Q: The target is a DUF5376 family protein from Eikenella.

Target sequence: MKLIYAYWFNPGYNQHEPICLSYEANERNLPSEPDHTTDFEEERILAALLGNSDSLYSAPFAKDKLNNPSVKRQLISTEGWDAEIVGDEVQMRFAFASEDPEDEDYQPILFLPRKEVAYAMEKWLAFLQRDIDPNYSEIIDTKEAYR

Starting minibinder: LREEIEELREMLEELIEGVEEVFFEVEPGELEEYIQEVREAMAERLRKAGKLVDEDSEELQEVVFAFLRLKGAFTYGLKNGKPELYFKRFLEKL

Predicted complex (target, then binder):
């Protein structure tokens, strides 16, 4: 999966802040937030999880748990995502989706490779700890987790 | 640590009760202003909880996740035009 870590200008706060984008979604000028009923691509879902992960609690907590090989089952949920480490996977669902397949806002459980989530989260926390620089960005290739 | 967890729980319960009153009795614009005040209060408590991240307590984790989901119910509820539905789903998962 490929991600872009960058800064965007938030006109609501009149300042730049960190953003995580799916590389492919950004090439297509798609919104950073996926549609929770139709957009289930791993790259977009990972970008959404990272974008939900702040430097105060969510990112440091998730990074520590993802990188601990003794941790086989652990909730790493964020404000928008129910997320759980289960073995070599991160299992995710939008926190406010319906679990009933007959509902229009139903979402199945989504799966991400744990090693790729761990790599991306470590790089995301490091990016969040940088001083804001509107001209700086990073491209993250999560396949590097296997090297 | 136990005393700090109980303080966070009490705050969570007070916020839930306040939100239930607001949802059923006010206009959407007034709801948005109330939600902003709640988010600011929660941010302070989440900062305190973040200083405890090295504590490996399931009880602390449960309280922090509940705070995050309450915040998310409003963030995504307002964004998606479904604040009451997302708040109800938050309550179902408590």

A: All structures and outcomes here are computed, not measured, and real binding may differ.

Q: Is the D56S+V64I variant predicted to bind the target more strongly?

A: No, it appears comparable. Serine at binder loop position 56 gives up a salt bridge to target K65 and only grazes target Y57 and F61. On helix 3, isoleucine rests against Y57 as valine did. A new bridge from binder R39 to target D54 may offset the loss. The starting design remains the baseline.

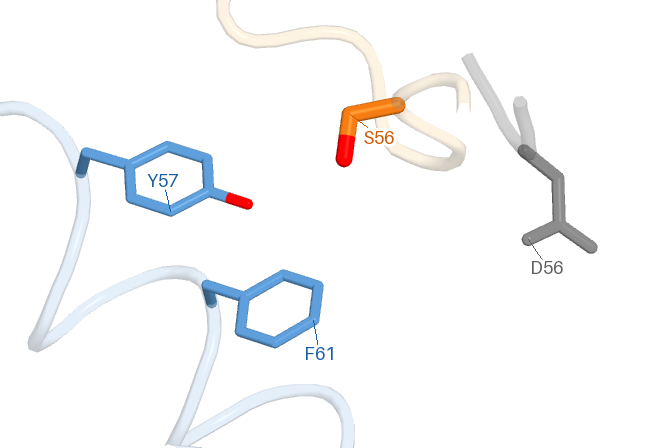
D56S near target Y57 and F61, with the old binder overlaid on the new pose (old side chain gray, new orange, target residues blue). The close-ups each come from a single predicted structure, whose polar contacts are dashed; the discussion ignores those that don't recur across predictions.

Q: Predict the outcome of R47K+R69N on complex formation.

A: It is predicted to be essentially unaffected. Lysine on helix 2 keeps arginine's contact with target L56. Asparagine on helix 3, shorter and neutral, loses the salt bridge to target D82, but binder F65 gains contacts with target I76 and S77, perhaps compensating. Neither replacement is kept.

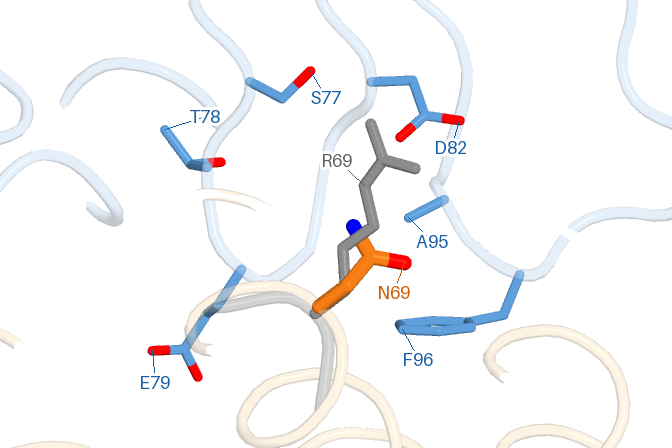
R69N beside target E79, D82, A95 and F96.

Q: What does D54G+L68Y do to the predicted affinity?

A: It raises it. Glycine in the binder's loop removes a negative charge that sat near target D64. On helix 3, leucine touched only target E79, whereas tyrosine also reaches target D54, Y57 and S58, hydrogen bonding to D54. Less repulsion and wider contact could both contribute. This variant becomes the baseline.

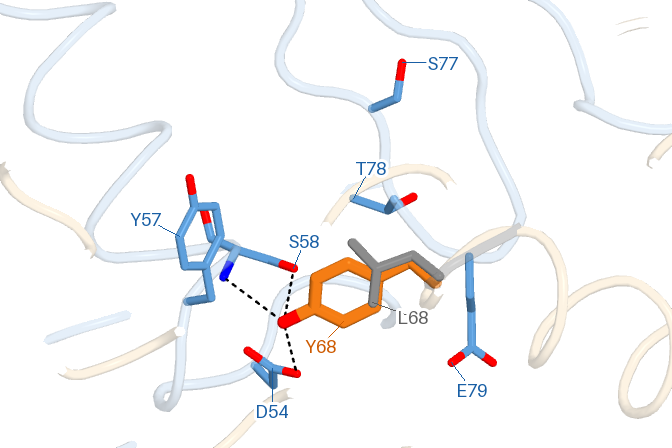
L68Y among target D54, Y57, S58 and E79.

Q: Would D56I+Y68I+L85Y be expected to bind more weakly than the baseline, or more strongly?

A: Much more weakly, most likely. Binder I56 trades the bridge to target K65 for contact with target Y57. I68 has no hydroxyl and loses target D54 and S58, probably a cost that a new hydrogen bond from Y85, on helix 4, to target D105 cannot repay. The baseline stands.

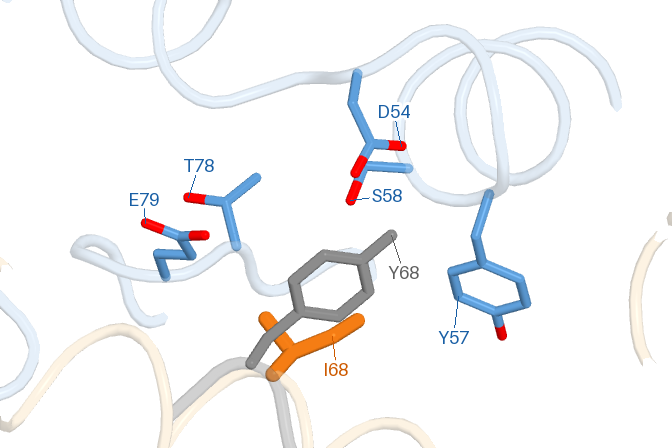
Y68I with target D54, Y57, S58, T78 and E79.

Q: Assume A49L+Y86M were introduced. Is binding predicted to drop?

A: Yes, it is predicted to drop. L49, on helix 2, finds no lasting partner. M86, on helix 4, still touches target F94 and F96, though a flexible chain may fit those rings less well than tyrosine. Nearby, binder R89 loses its hydrogen bond to the F96 backbone. Both replacements are discarded.

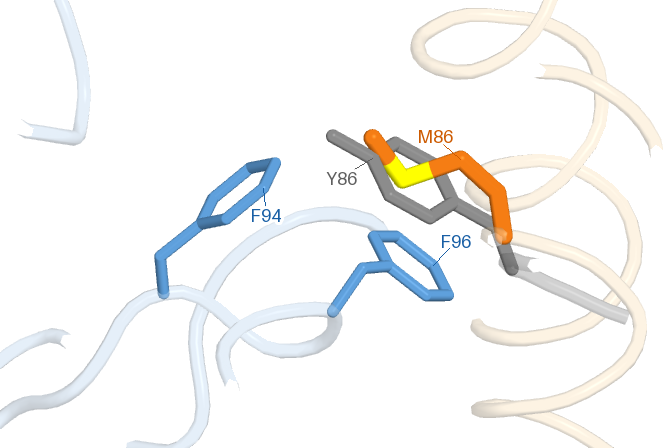
Y86M against target F94 and F96.

Q: Is S57F+Y68L+N80D predicted to bind more strongly?

A: No, it appears to bind more weakly. Binder F57 adds loop contacts with target Y57 and F61, and D80, on helix 3, stays at the fringe of target H36 and F94. Leucine at 68 retreats to target E79 alone, again suggesting that tyrosine's reach matters, although binder D56 also loses its salt bridge. The baseline is unchanged.

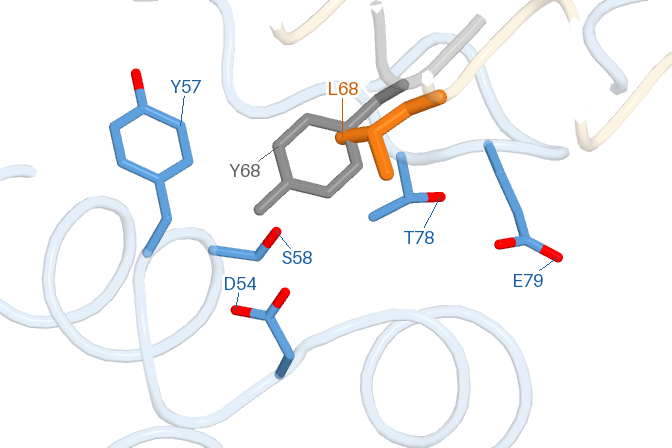
Y68L with target D54, Y57, S58 and E79.

Q: What is the outlook for complex formation with L46A+L85R+Y86L?

A: It is predicted to be strongly disfavoured. A46, on helix 2, meets target Y57, and R85 forms salt bridges with target E104 and D105. However, L86 keeps only F96 of the target's two rings, and binder K93 loses its bridge to target D82. These losses seem to outweigh the new charge pairs, and nothing is kept.

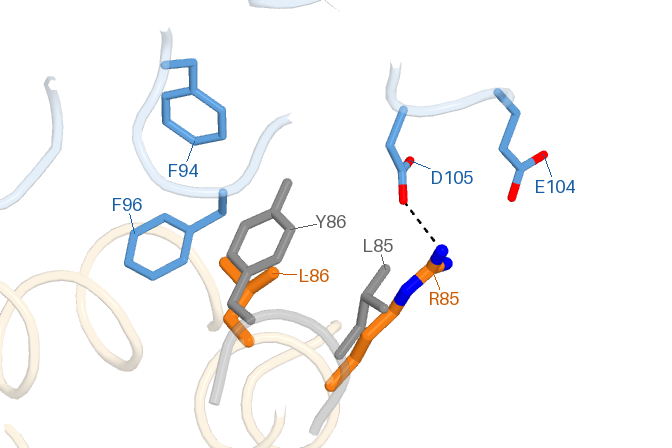
Y86L and L85R beside target F94, F96, E104 and D105.

Q: What does V53Y+Y86V do to the modelled affinity?

A: It lowers it sharply. Valine at binder loop position 53 nestled against target Y57, P60 and F61, while tyrosine, perhaps too bulky, merely brushes Y57. V86 loses target F94, and binder Y76 loses its hydrogen bond to target N52. With two hydrophobic patches disturbed, neither replacement can be blamed alone. The baseline stays.

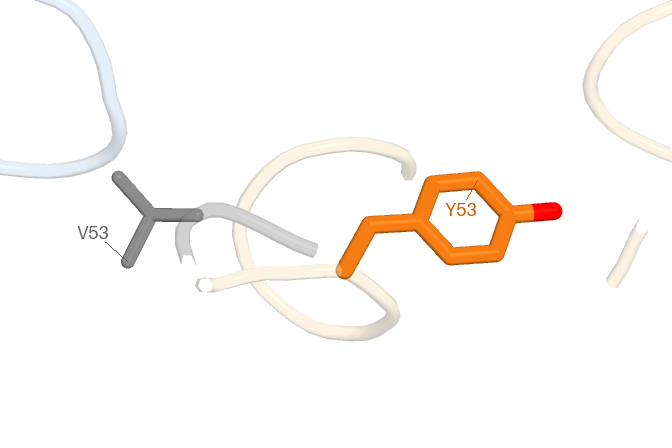
V53Y, with the old binder overlaid on the new pose and no target residue near enough to show.

Q: Should R69G+Y86V+K93W bind more weakly or more strongly in the predictions?

A: Far more weakly, most likely. The complex cannot be placed reliably, so the new contacts are unknown. The replacements remove both R69 and helix 4's K93, which paired with target D82, along with the ring that met target F94 and F96. Glycine may also destabilise helix 3. None carries forward.

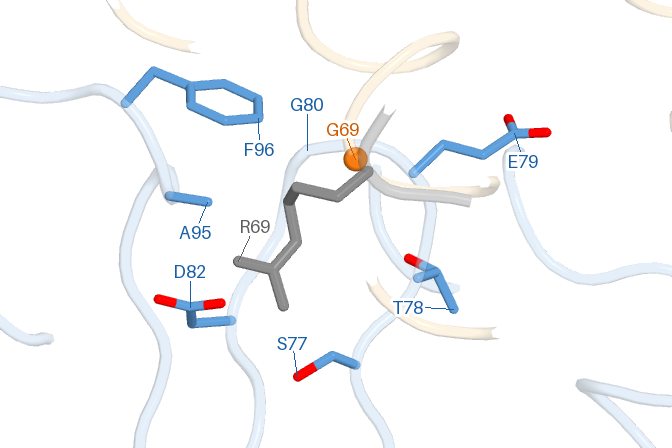
R69G near target E79, D82, A95 and F96.

Q: Suppose Q61D+Y68S+A73L were introduced, all on helix 3. Is binding predicted to drop?

A: Yes, a drop is predicted. Binder D61 gives up glutamine's contact with target F61 and its hydrogen bond to target Q74. S68 has a hydroxyl but apparently lacks the length to use it, only skimming target E79. L73 touches target F96, as alanine did. The shortened side chains are the likelier culprits, and the baseline holds.

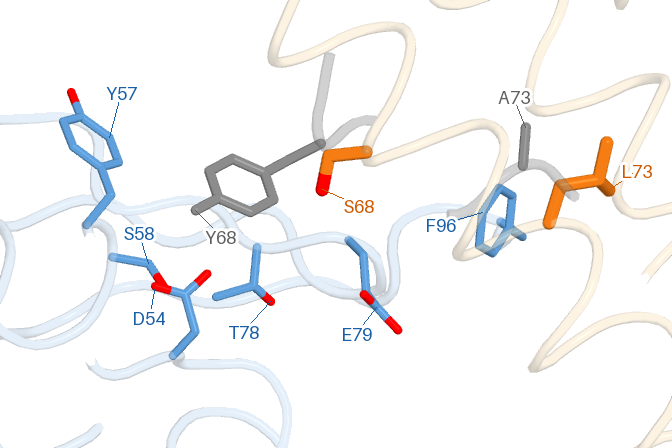
Y68S and A73L with target D54, Y57, S58, E79 and F96.

Q: Is Y86I+F90Y predicted to bind more strongly?

A: No, it appears weaker. Position 90, on helix 4, has only marginal contact with target F96 with either ring. I86 keeps F96 but loses target F94, as leucine and valine did. Since methionine touched both and its variant also fell behind, the aromatic ring itself may matter. Neither replacement stays.

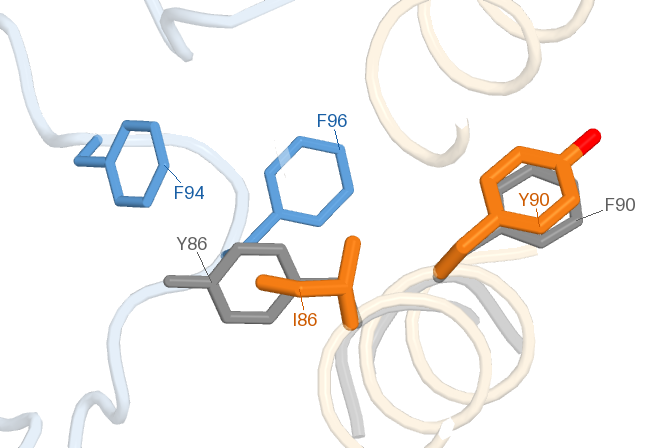
Y86I and F90Y near target F94 and F96.

Q: Predict how G18M+V53L affects complex formation.

A: It is predicted to be favoured, though the contacts do not readily explain why. M18 makes no lasting target contact, but replacing glycine may steady helix 1. L53 keeps only target F61 of valine's three partners. Elsewhere, binder K51 meets target Y57 and binder K79 pairs with target E33, while the D56 salt bridge and Y68's hydrogen bond to target D54 disappear. This is the new baseline.

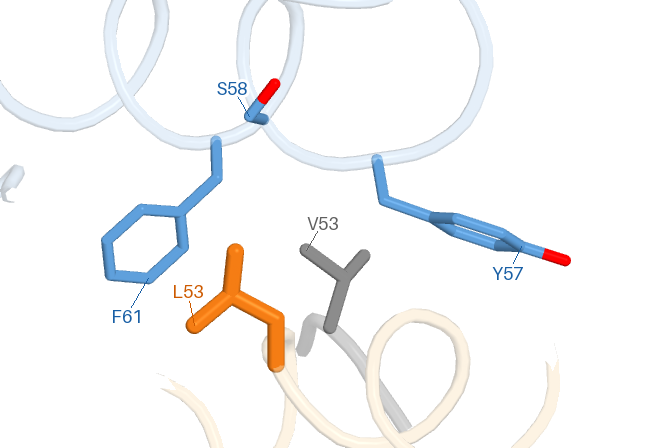
V53L near target Y57, S58 and F61, with the old binder overlaid on the new pose.

Q: What does K51Y+R89Y+K93L do to the expected affinity?

A: It lowers it greatly. Y51, on helix 2, loses target Y57. Y89 still touches target F96 but cannot form arginine's salt bridges to target D103 and D105. L93 forfeits bridges to target D82 and E99 and a hydrogen bond to the target's A95 backbone. This acidic region probably needs positive partners. The baseline is retained.

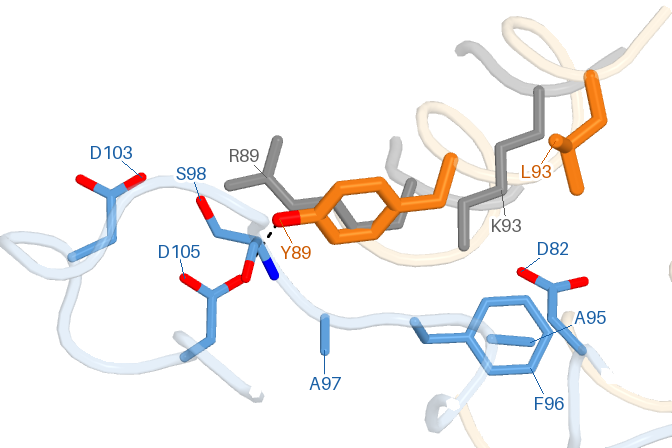
R89Y and K93L with target D82, A95, F96, D103 and D105.

Q: Would R45L+R47E+A73L be predicted to bind more weakly or more strongly?

A: More strongly, most likely. On helix 2, L45 makes no lasting target contact and E47 only grazes target L56, but binder L46 now lies against target D54 and L56, and binder L53 reaches target Y57. L73 offers target F96 more hydrophobic surface than alanine, yet it also appeared in a weaker variant, so its share is uncertain. All three enter the baseline.

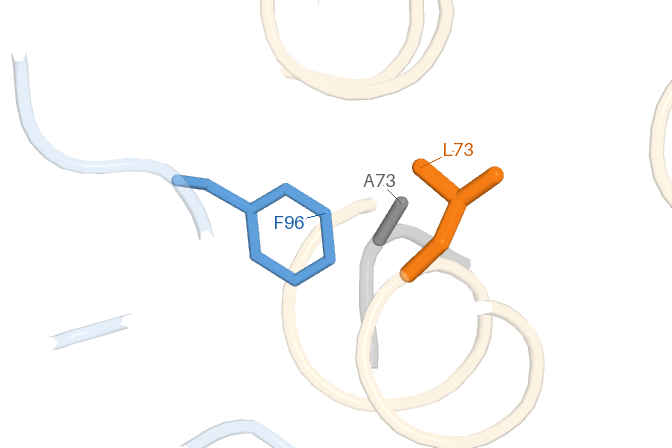
A73L against target F96.

Q: Assume G72L+T75F were introduced. Is binding predicted to fall?

A: Yes, it is predicted to fall steeply. On helix 3, L72 presses against target E79, G80 and F96, which glycine hardly touched. F75 loses threonine's hydrogen bond to E79 and finds no substitute. Binder L73 loses F96, and binder Y76 loses target H36 and N52, suggesting that the added bulk displaces the helix. Neither is kept.

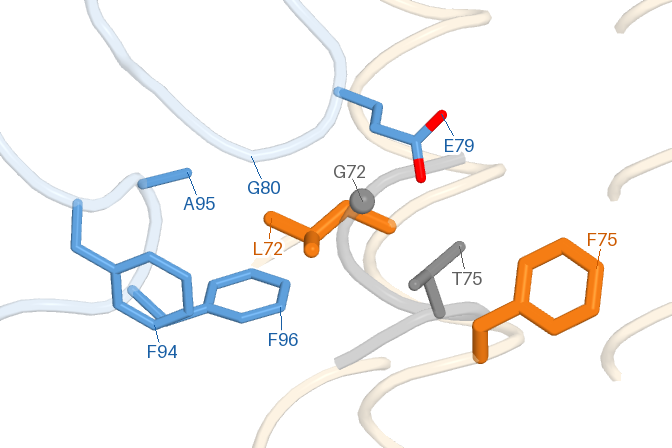
G72L and T75F beside target E79, G80, F94 and F96.

Q: Which design comes out best overall?

A: The one carrying G18M+R45L+R47E+V53L+D54G+L68Y+A73L. It is predicted to bind far better than the starting design, with a confidently modelled interface.

Final sequence: LREEIEELREMLEELIEMVEEVFFEVEPGELEEYIQEVREAMAELLEKAGKLLGEDSEELQEVVFAFYRLKGLFTYGLKNGKPELYFKRFLEKL

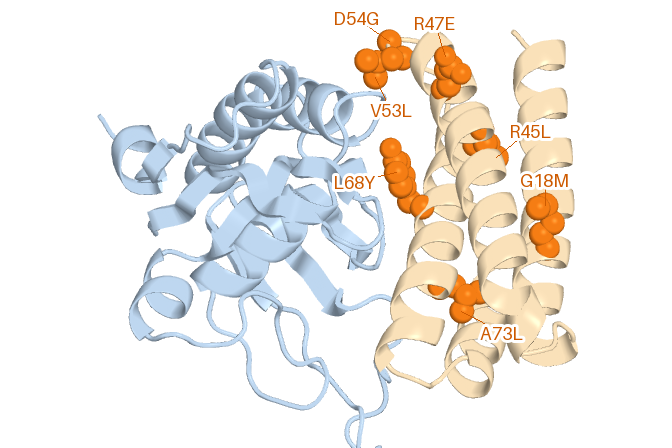
The final complex, with the target pale blue, the binder pale orange and side chains that differ from the start as orange spheres.

Q: What does this target want from a binder?

A: The predictions favour hydrophobic cover for two aromatic patches, surrounded by matched polar groups, though every variant combined replacements, so single-position preferences are inferences.

At target Y57 and F61, they favour a medium aliphatic residue at binder position 53, supported by V64, F65 and Q61, which also hydrogen bonds to target Q74. At target F94 and F96, they favour tyrosine at binder 86, flanked by L73 and by Y76, which also bonds to target N52. Between the patches, tyrosine at binder 68 has the length and hydroxyl to engage target D54 and S58.

The target's acidic residues suit positive partners: binder K71 for E79, K79 for E33, R89 for D105, and K93 for D82 and E99. Binder R69 also pairs with D82 but seems more dispensable, while binder T75 offers E79 a hydrogen bond.

The predictions argue against aliphatic replacements at binder 68 or 86, removing the charges at 89 and 93 together, an acid at 54 near target D64, and bulky residues at 53 or at 72 and 75, where added size seems to cost more contacts than it makes.